# Fitting a minibinder to a response regulator receiver protein

Aromatic rings, small alanines and charged side chains lie close together at this site on a response regulator receiver protein from Aureimonas sp. AU4. A binder has to cover the greasy parts while leaving the charges with either water or a suitable partner.

The target sequence: MTTNDVLKNAADSPIAGKRVLIAEDDFYIAADLAYAFEREGAVVVGPLSTLAEGVAAASSGNPLDGAVLDINLFGERTYPLVDMLRERGVPCVLATGYGRSAIPILYQHIPHHQKPFDSQAVIASLFG

The starting 89-residue minibinder: SISLFRIFLRLMRNNGFSPEVIKALLKFFKKFQREVEEAIRQGKSPEELEEIAEEFEEDLEKENPDYNPRMEKFAEQMFKFLIRRILEQ

Predicted starting complex, target first:
Amino acid sequence: MTTNDVLKNAADSPIAGKRVLIAEDDFYIAADLAYAFEREGAVVVGPLSTLAEGVAAASSGNPLDGAVLDINLFGERTYPLVDMLRERGVPCVLATGYGRSAIPILYQHIPHHQKPFDSQAVIASLFG
Amino acid sequence: SISLFRIFLRLMRNNGFSPEVIKALLKFFKKFQREVEEAIRQGKSPEELEEIAEEFEEDLEKENPDYNPRMEKFAEQMFKFLIRRILEQ
Repeated sequence: MTTNDVLKNAADSPIAGKRVLIAEDDFYIAADLAYAFEREGAVVVGPLSTLAEGVAAASSGNPLDGAVLDINLFGERTYPLVDMLRERGVPCVLATGYGRSAIPILYQHIPHHQKPFDSQAVIASLFG
Repeated sequence: SISLFRIFLRLMRNNGFSPEVIKALLKFFKKFQREVEEAIRQGKSPEELEEIAEEFEEDLEKENPDYNPRMEKFAEQMFKFLIRRILEQ
């Protein structure tokens, strides 16, 4: 570790302090996303594993700067949550096992990361 | 580190694990982390680290009569996650 690496911390990241909703039902992937965002200084809302939890978070009135959403949470499609967040002006990215062709045309403009993905790439597409 | 166990705590709470199960799992994860850190200092291979994980899974099952597939899946995934994070430090 160099002296420059020691002086660099999460507070210097462009996403430091940003509030990010993560909706993901796979334990490992949820942990990996949360770790990657929090290491950069983001405040993670969740990880949440159900559509109902995501909707509750999106409806709470608490500020959100971004969202990382699986398309499917235990058999429920998350497009209603995507609609709510986009109506609030919250940038969204999709991080999912489904390929782009499985995404309805209405949502194909949303950045999409197919599993397995690099969590740093998800951060970059949301805020970079 | 402390931030990893905070993430595990949130995952367990959000997935309906009872306070008693959460307390038991966190105790196991802390012991596991210490043992993996020592094994790495001793030059153990990735395969040997996986053997430690298997031993901890067996111990978790033995010590928890209500052990179930969801608890097993969470433990397996978080042991793998811990190994990865420790190796990357």

All structures and binding effects here were computed, and none was measured. The binder met the target with its first and fourth helices. Each mutant was made from the best design so far, the parent, and compared with it. Replacements always refer to binder residues.

1. K80L replaced a fourth-helix lysine that grazed the target's Y28. Computed binding was essentially unchanged, and the parent stayed. Leucine made equally little contact, suggesting that this position contributed little.

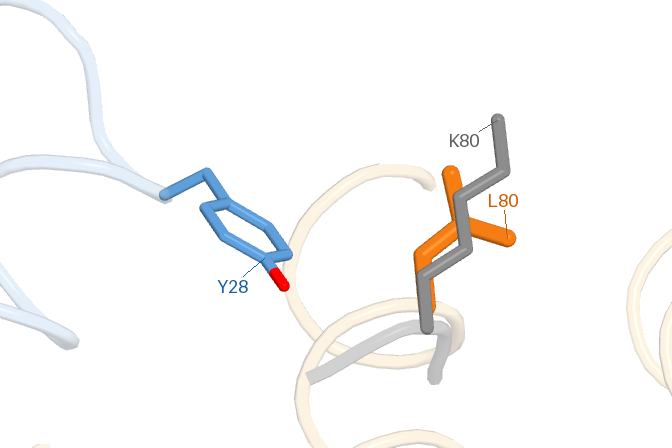
K80L beside the target's Y28, with the old side chain in gray, the new one in orange and target residues in blue. These views use one predicted model apiece and draw its polar contacts as dashes; only those that persist from model to model count as bonds in the text.

2. R10A, Q77N, F81M and R85Q came together. The arginines had paired with the target's E38 and D32, respectively, while Q77 lay against its F27 and Y28, and F81 covered its Y28, A31, D32 and Y35. The modelled interface deteriorated sharply. No reliable pose emerged, so the loss could not be assigned to one replacement.

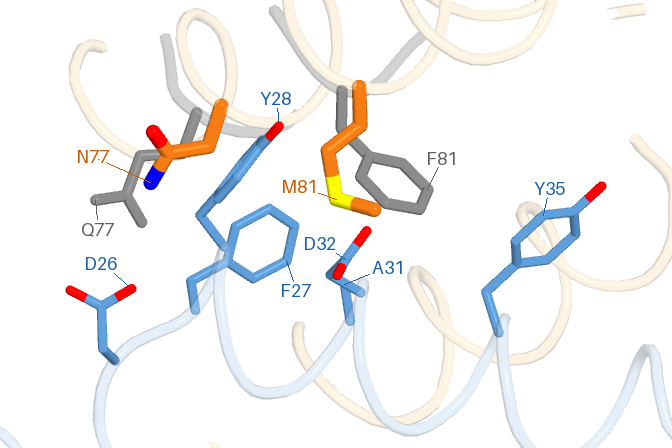
F81M and Q77N with the target's F27, Y28, A31, D32 and Y35.

3. R85K exchanged one positive residue for another where arginine formed a salt bridge with the target's D32 and rested on Y35. Predicted affinity decreased greatly. Lysine kept both contacts, so local chemistry did not explain the drop. Elsewhere, the binder's N15 and Q77 lost hydrogen bonds to the target's S49 and Y28 backbone, respectively, hinting at a wider disturbance.

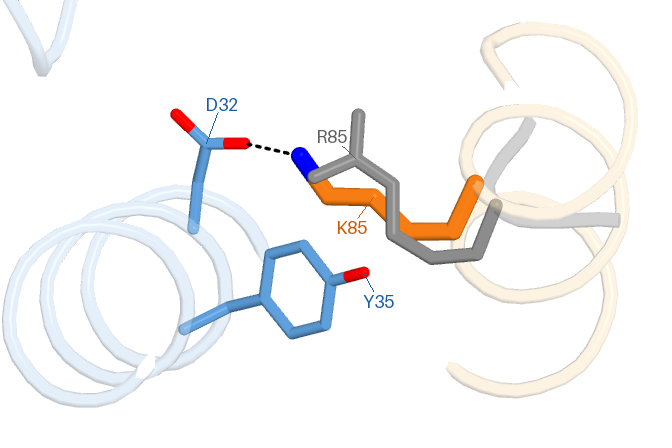
R85K with the target's D32 and Y35.

4. R84Q neutralized a fourth-helix arginine that hydrogen-bonded to the target's Y28 and paired with D32. Computed binding went down steeply. Glutamine still bonded to Y28, but the salt bridge vanished, the pose shifted, and the binder's N15 and Q77 again lost their hydrogen bonds. Arginine's reach and charge probably helped hold the helix in place.

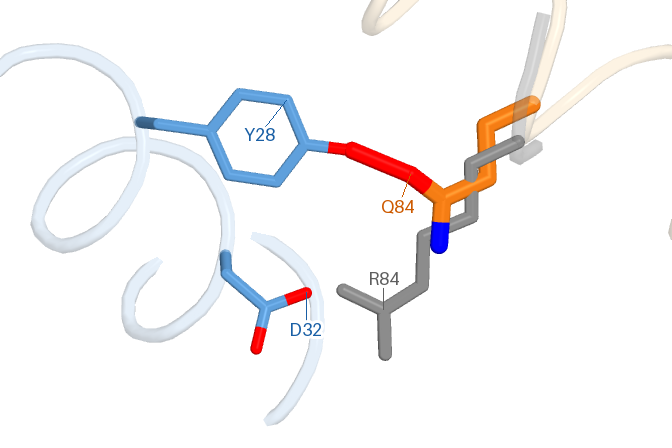
R84Q with the target's Y28 and D32.

5. Q77Y put a ring where glutamine lay against the target's F27 and Y28 and hydrogen-bonded to the Y28 backbone. The modelled interface deteriorated badly. Tyrosine touched both rings but lacked that bond, and may have fitted the space less well than the slender amide.

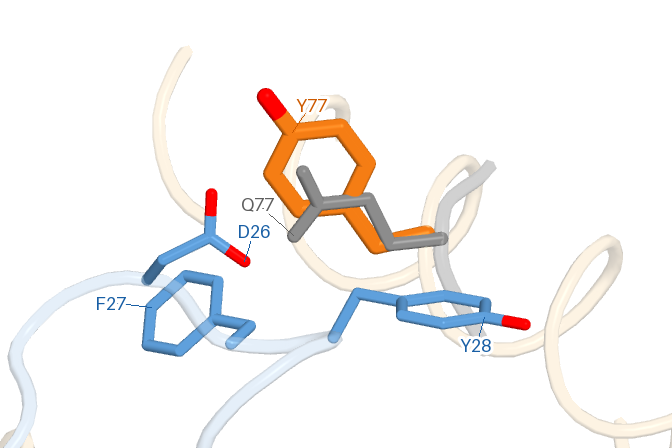
Q77Y with the target's D26, F27 and Y28.

6. S3L replaced a serine early in the first helix that had no lasting target contact. Predicted affinity increased, and this mutant became the parent. Leucine settled against the target's Y35, E38 and R39, probably covering the ring and the greasy stems of the charged residues. The gain came even though the binder's R85 lost its bridge to the target's D32 and sat near the like-charged R39.

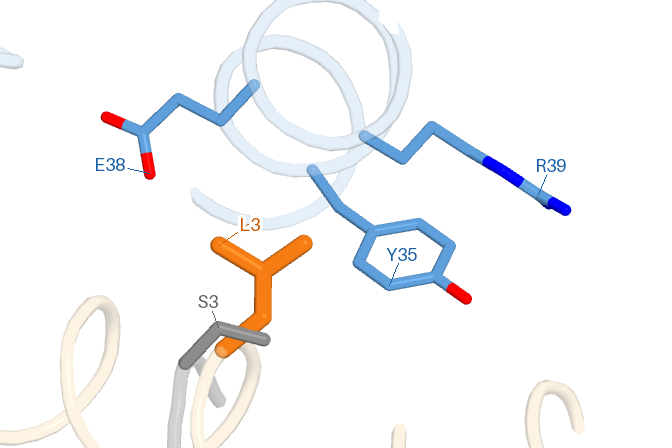
S3L with the target's Y35, E38 and R39.

7. K73R changed a fourth-helix lysine that only brushed the target's F27. Computed binding held about level, so the replacement was not kept. Arginine remained peripheral, and the return of the bridge between binder R85 and target D32 brought no evident benefit.

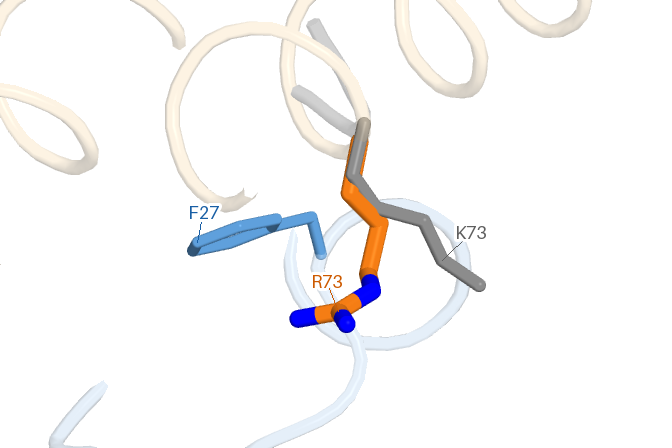
K73R beside the target's F27.

8. L3D, L11M, F74M and R84A altered both contact helices. L3 had covered the target's Y35, E38 and R39, L11 its A31 and P47, and F74 its F27, while R84 bonded to its Y28 and D32. Predicted affinity decreased markedly. The methionines maintained their predecessors' contacts, but aspartate only skimmed E38 and alanine only skimmed Y28. Lost packing and the missing salt bridge were plausible causes, though neither was isolated.

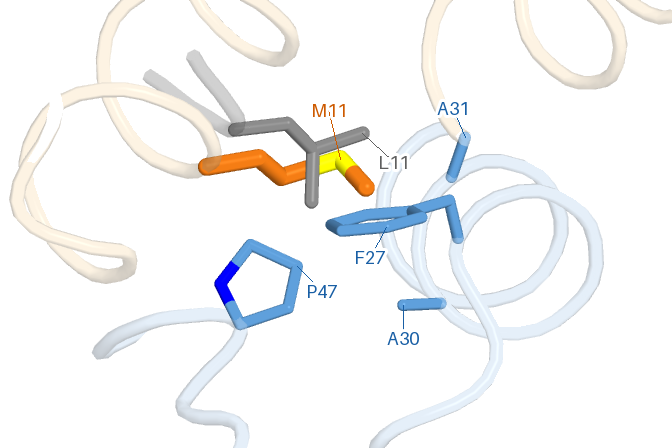
L11M with the target's F27, A30, A31 and P47.

9. S1E, L11V, F74Q and I86A were combined. S1 had grazed the target's T3, L11 sat on its A31 and P47, F74 met its F27, and I86 had no regular contact. Computed binding went far down, with no dependable pose. Shortening L11 and making position 74 polar may have weakened the hydrophobic center.

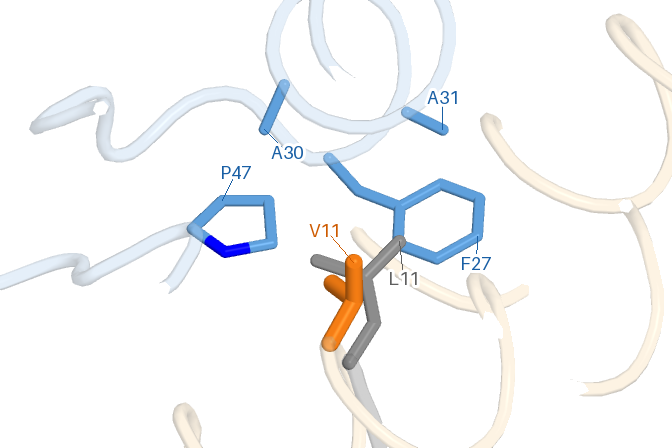
L11V with the target's F27, A30, A31 and P47.

10. L4P, L11V, R34A and F74G replaced the leucines against the target's Y35 and its A31 and P47, a noncontacting second-helix arginine, and the ring against its F27. The modelled interface deteriorated severely, leaving the pose uncertain. Proline and glycine both tend to destabilize helices, so the fold may have suffered along with the packing.

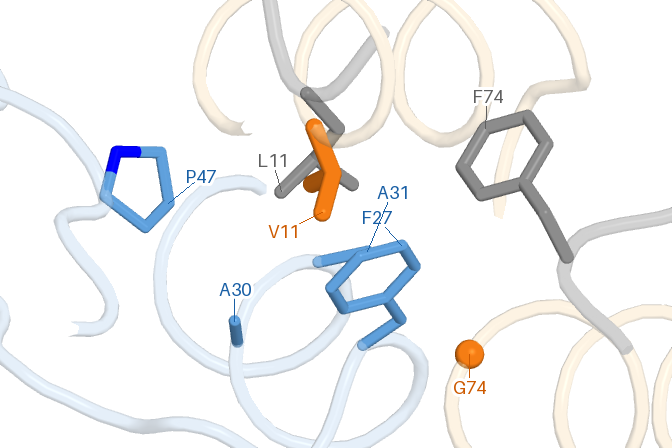
L11V and F74G with the target's F27, A30, A31 and P47.

11. Of the positions changed by S1M, F32H, E58K and F74G, only F74 had substantial target contact, with F27. Predicted affinity decreased drastically, and no credible pose was found. Removing that ring was the obvious suspect, although the accompanying replacements could have disturbed the binder itself.

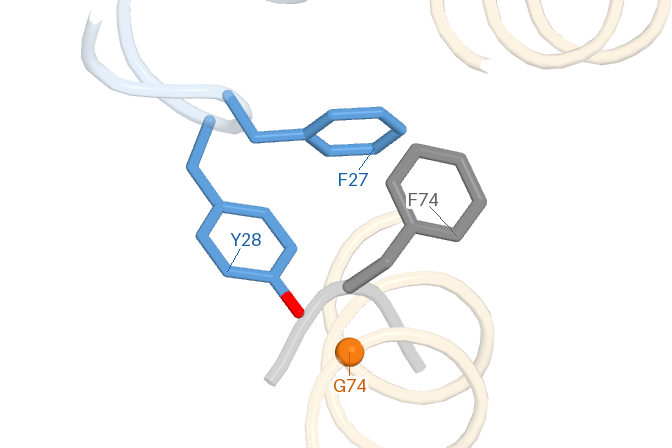
F74G with the target's F27 and Y28.

12. I2V, L11E, Q33E and F81M came next. I2 had brushed the target's T3 and Q33 made no steady contact, while L11 and F81 flanked the target's A31. Computed binding went down heavily. The binder adopted a different pose, with glutamate against the target's F27 and methionine against F27 and Y28. A charge was probably ill suited to the nonpolar patch that L11 had covered.

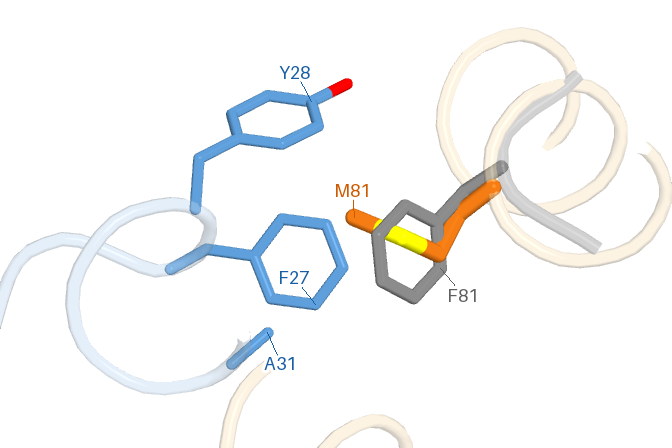
F81M with the target's F27, Y28 and A31, the old binder laid onto the new pose.

13. I7T, F74G, Q77A and R84K changed the isoleucine over the target's A31, A34 and Y35, along with fourth-helix residues meeting its F27, Y28 and D32. The modelled interface deteriorated greatly. With no trustworthy pose, smaller side chains on both helices offered only a tentative explanation.

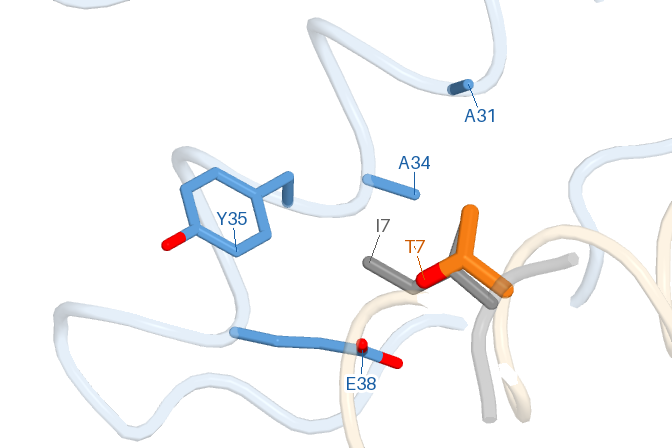
I7T with the target's A31, A34, Y35 and E38.

14. L11V, F74Y, F81V and Q89R altered the residues around the target's F27 and A31, plus a terminal glutamine that skimmed its M1 and T2. Predicted affinity decreased substantially. Tyrosine still met F27, but neither valine reached A31, and V81 retained only the target's Y28. The valines were probably too short to fill this space.

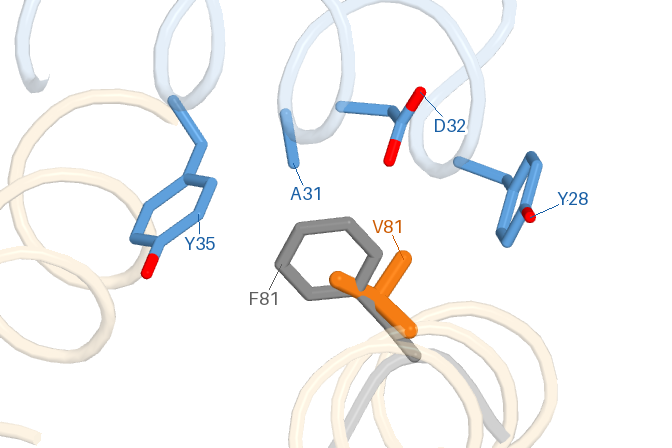
F81V with the target's Y28, A31, D32 and Y35.

15. Q77R lengthened and charged the residue lying against the target's F27 and Y28. Computed binding went down sharply. Arginine touched both rings, but the binder's N15 came away from F27 and its M78 from both F27 and A31. As with tyrosine, a larger side chain seemed to upset a close fit.

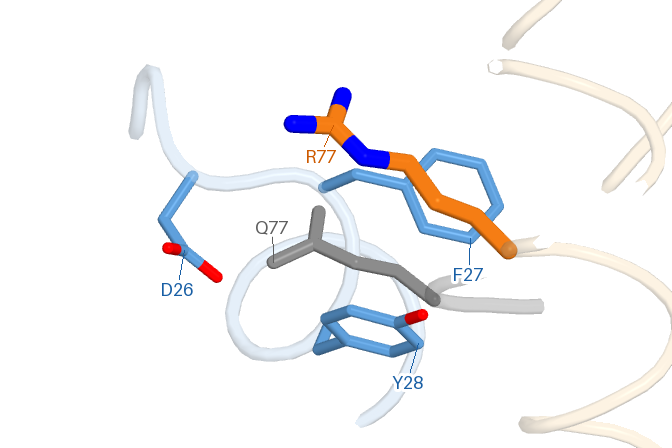
Q77R with the target's D26, F27 and Y28.

16. S1N replaced the terminal serine that grazed the target's T3. The modelled interface was about as good as before, and the parent stood. Asparagine merely brushed the target's Y35, as might be expected of a flexible chain end.

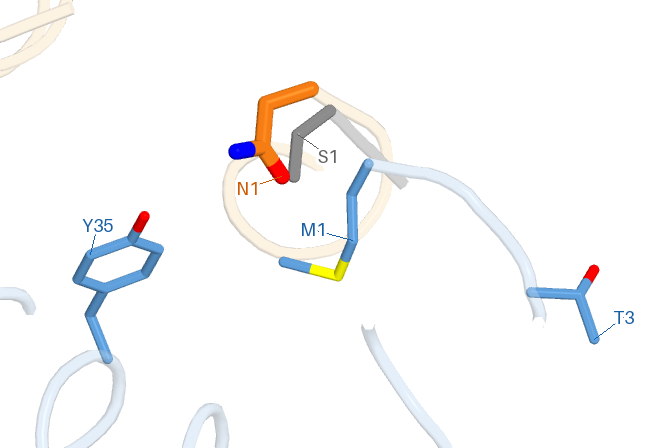
S1N with the target's M1, T3 and Y35.

17. S1P, Q33F, E54K and R85V were introduced together. S1 was marginal, Q33 and E54 lacked steady target contacts, and R85 rested on the target's Y35 near the positive R39. Predicted affinity increased, and all four passed into the new parent. Valine kept the Y35 contact without the charge clash, the other three made no lasting contact, and the binder's I7 now reached the target's E38. Relief of repulsion was plausible, but R85V was not tested alone.

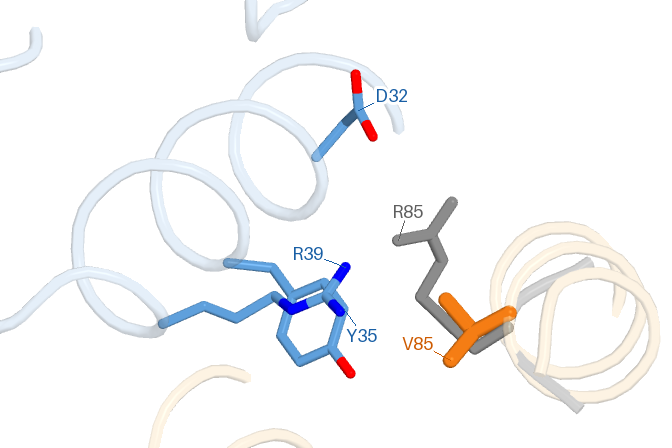
R85V with the target's D32, Y35 and R39.

18. I7L, N15K, F74M and Q77L changed the isoleucine spanning the target's A31, A34, Y35 and E38, plus the residues around its F27, among which N15 also bonded to its S49. The modelled interface deteriorated considerably. Lysine traded the S49 bond for one to the target's D25 backbone, L7 lost E38, and L77 lost Y28. These losses probably added up.

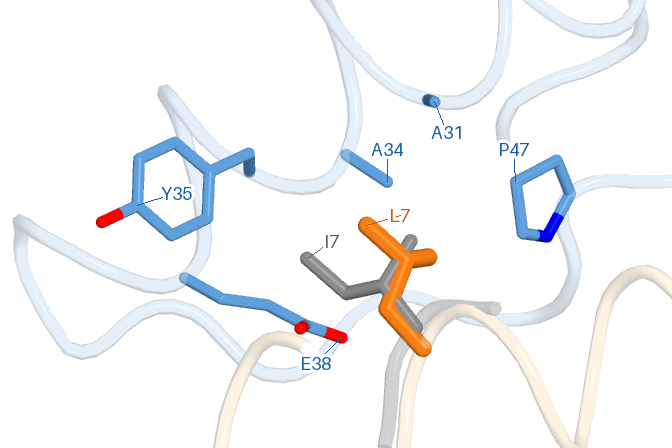
I7L with the target's A31, A34, Y35 and E38.

19. L3V, R10E, M78K and K80L were combined. L3 had covered the target's Y35, E38 and R39, and R10 bonded to its E38 and G46 backbone. M78 lay on the target's F27 and A31, and K80 on its Y28. Computed binding went down steeply, and no pose was convincing. An acid facing E38 and a charge in the hydrophobic center were both likely liabilities.

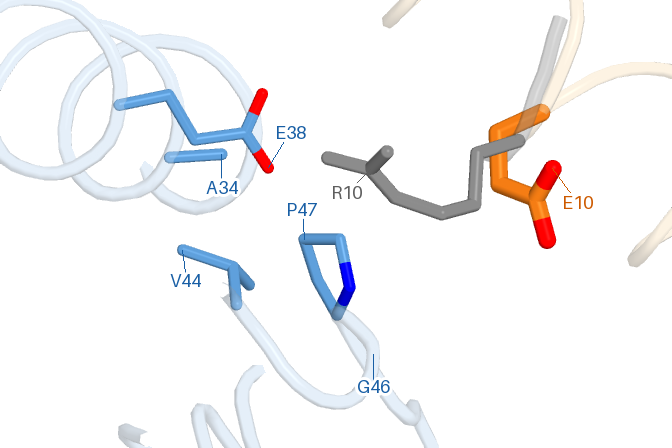
R10E with the target's A34, E38, V44, G46 and P47, the mutant laid onto the earlier design's pose.

The best design was mutant 17, carrying S1P, S3L, Q33F, E54K and R85V. Its interface was confidently modelled, and its predicted affinity exceeded that of the start.

Its sequence: PILLFRIFLRLMRNNGFSPEVIKALLKFFKKFFREVEEAIRQGKSPEELEEIAKEFEEDLEKENPDYNPRMEKFAEQMFKFLIRVILEQ

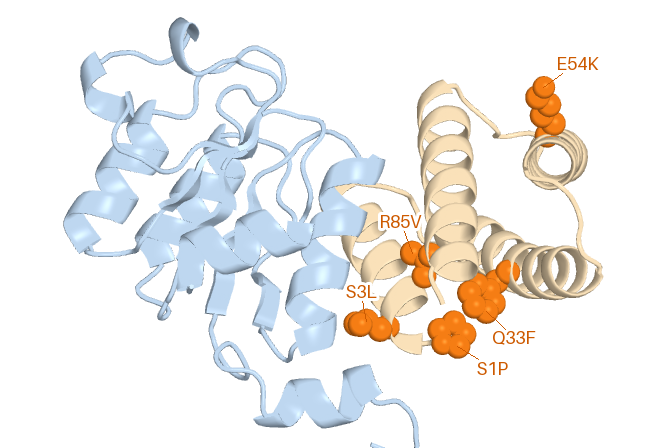
The whole final complex, with the target in pale blue, the binder in pale orange and side chains that differ from the start as orange spheres.

For this target, the predictions favor a continuous hydrophobic cover over F27, Y28, A31, Y35 and P47, supplied by the binder's L4, I7, L11, F74, M78 and F81. Shrinking these residues or adding charge among them looks unfavorable, although that evidence came from combined replacements. Leucine at binder position 3 usefully extends the cover toward the target's E38 and R39. Valine suits position 85 in the final combination, whereas lysine fared poorly there in the starting design.

Around this center, the predictions favor arginine at binder position 84 for the target's D32 and Y28, and glutamine over bulkier residues at 77. The best model also retains the binder's R10 against the target's E38 and G46, N14 against the P47 backbone, and N15 against S49. Binder positions 1, 73 and 80 appear more tolerant, while helix-breaking residues within the contact helices are best avoided.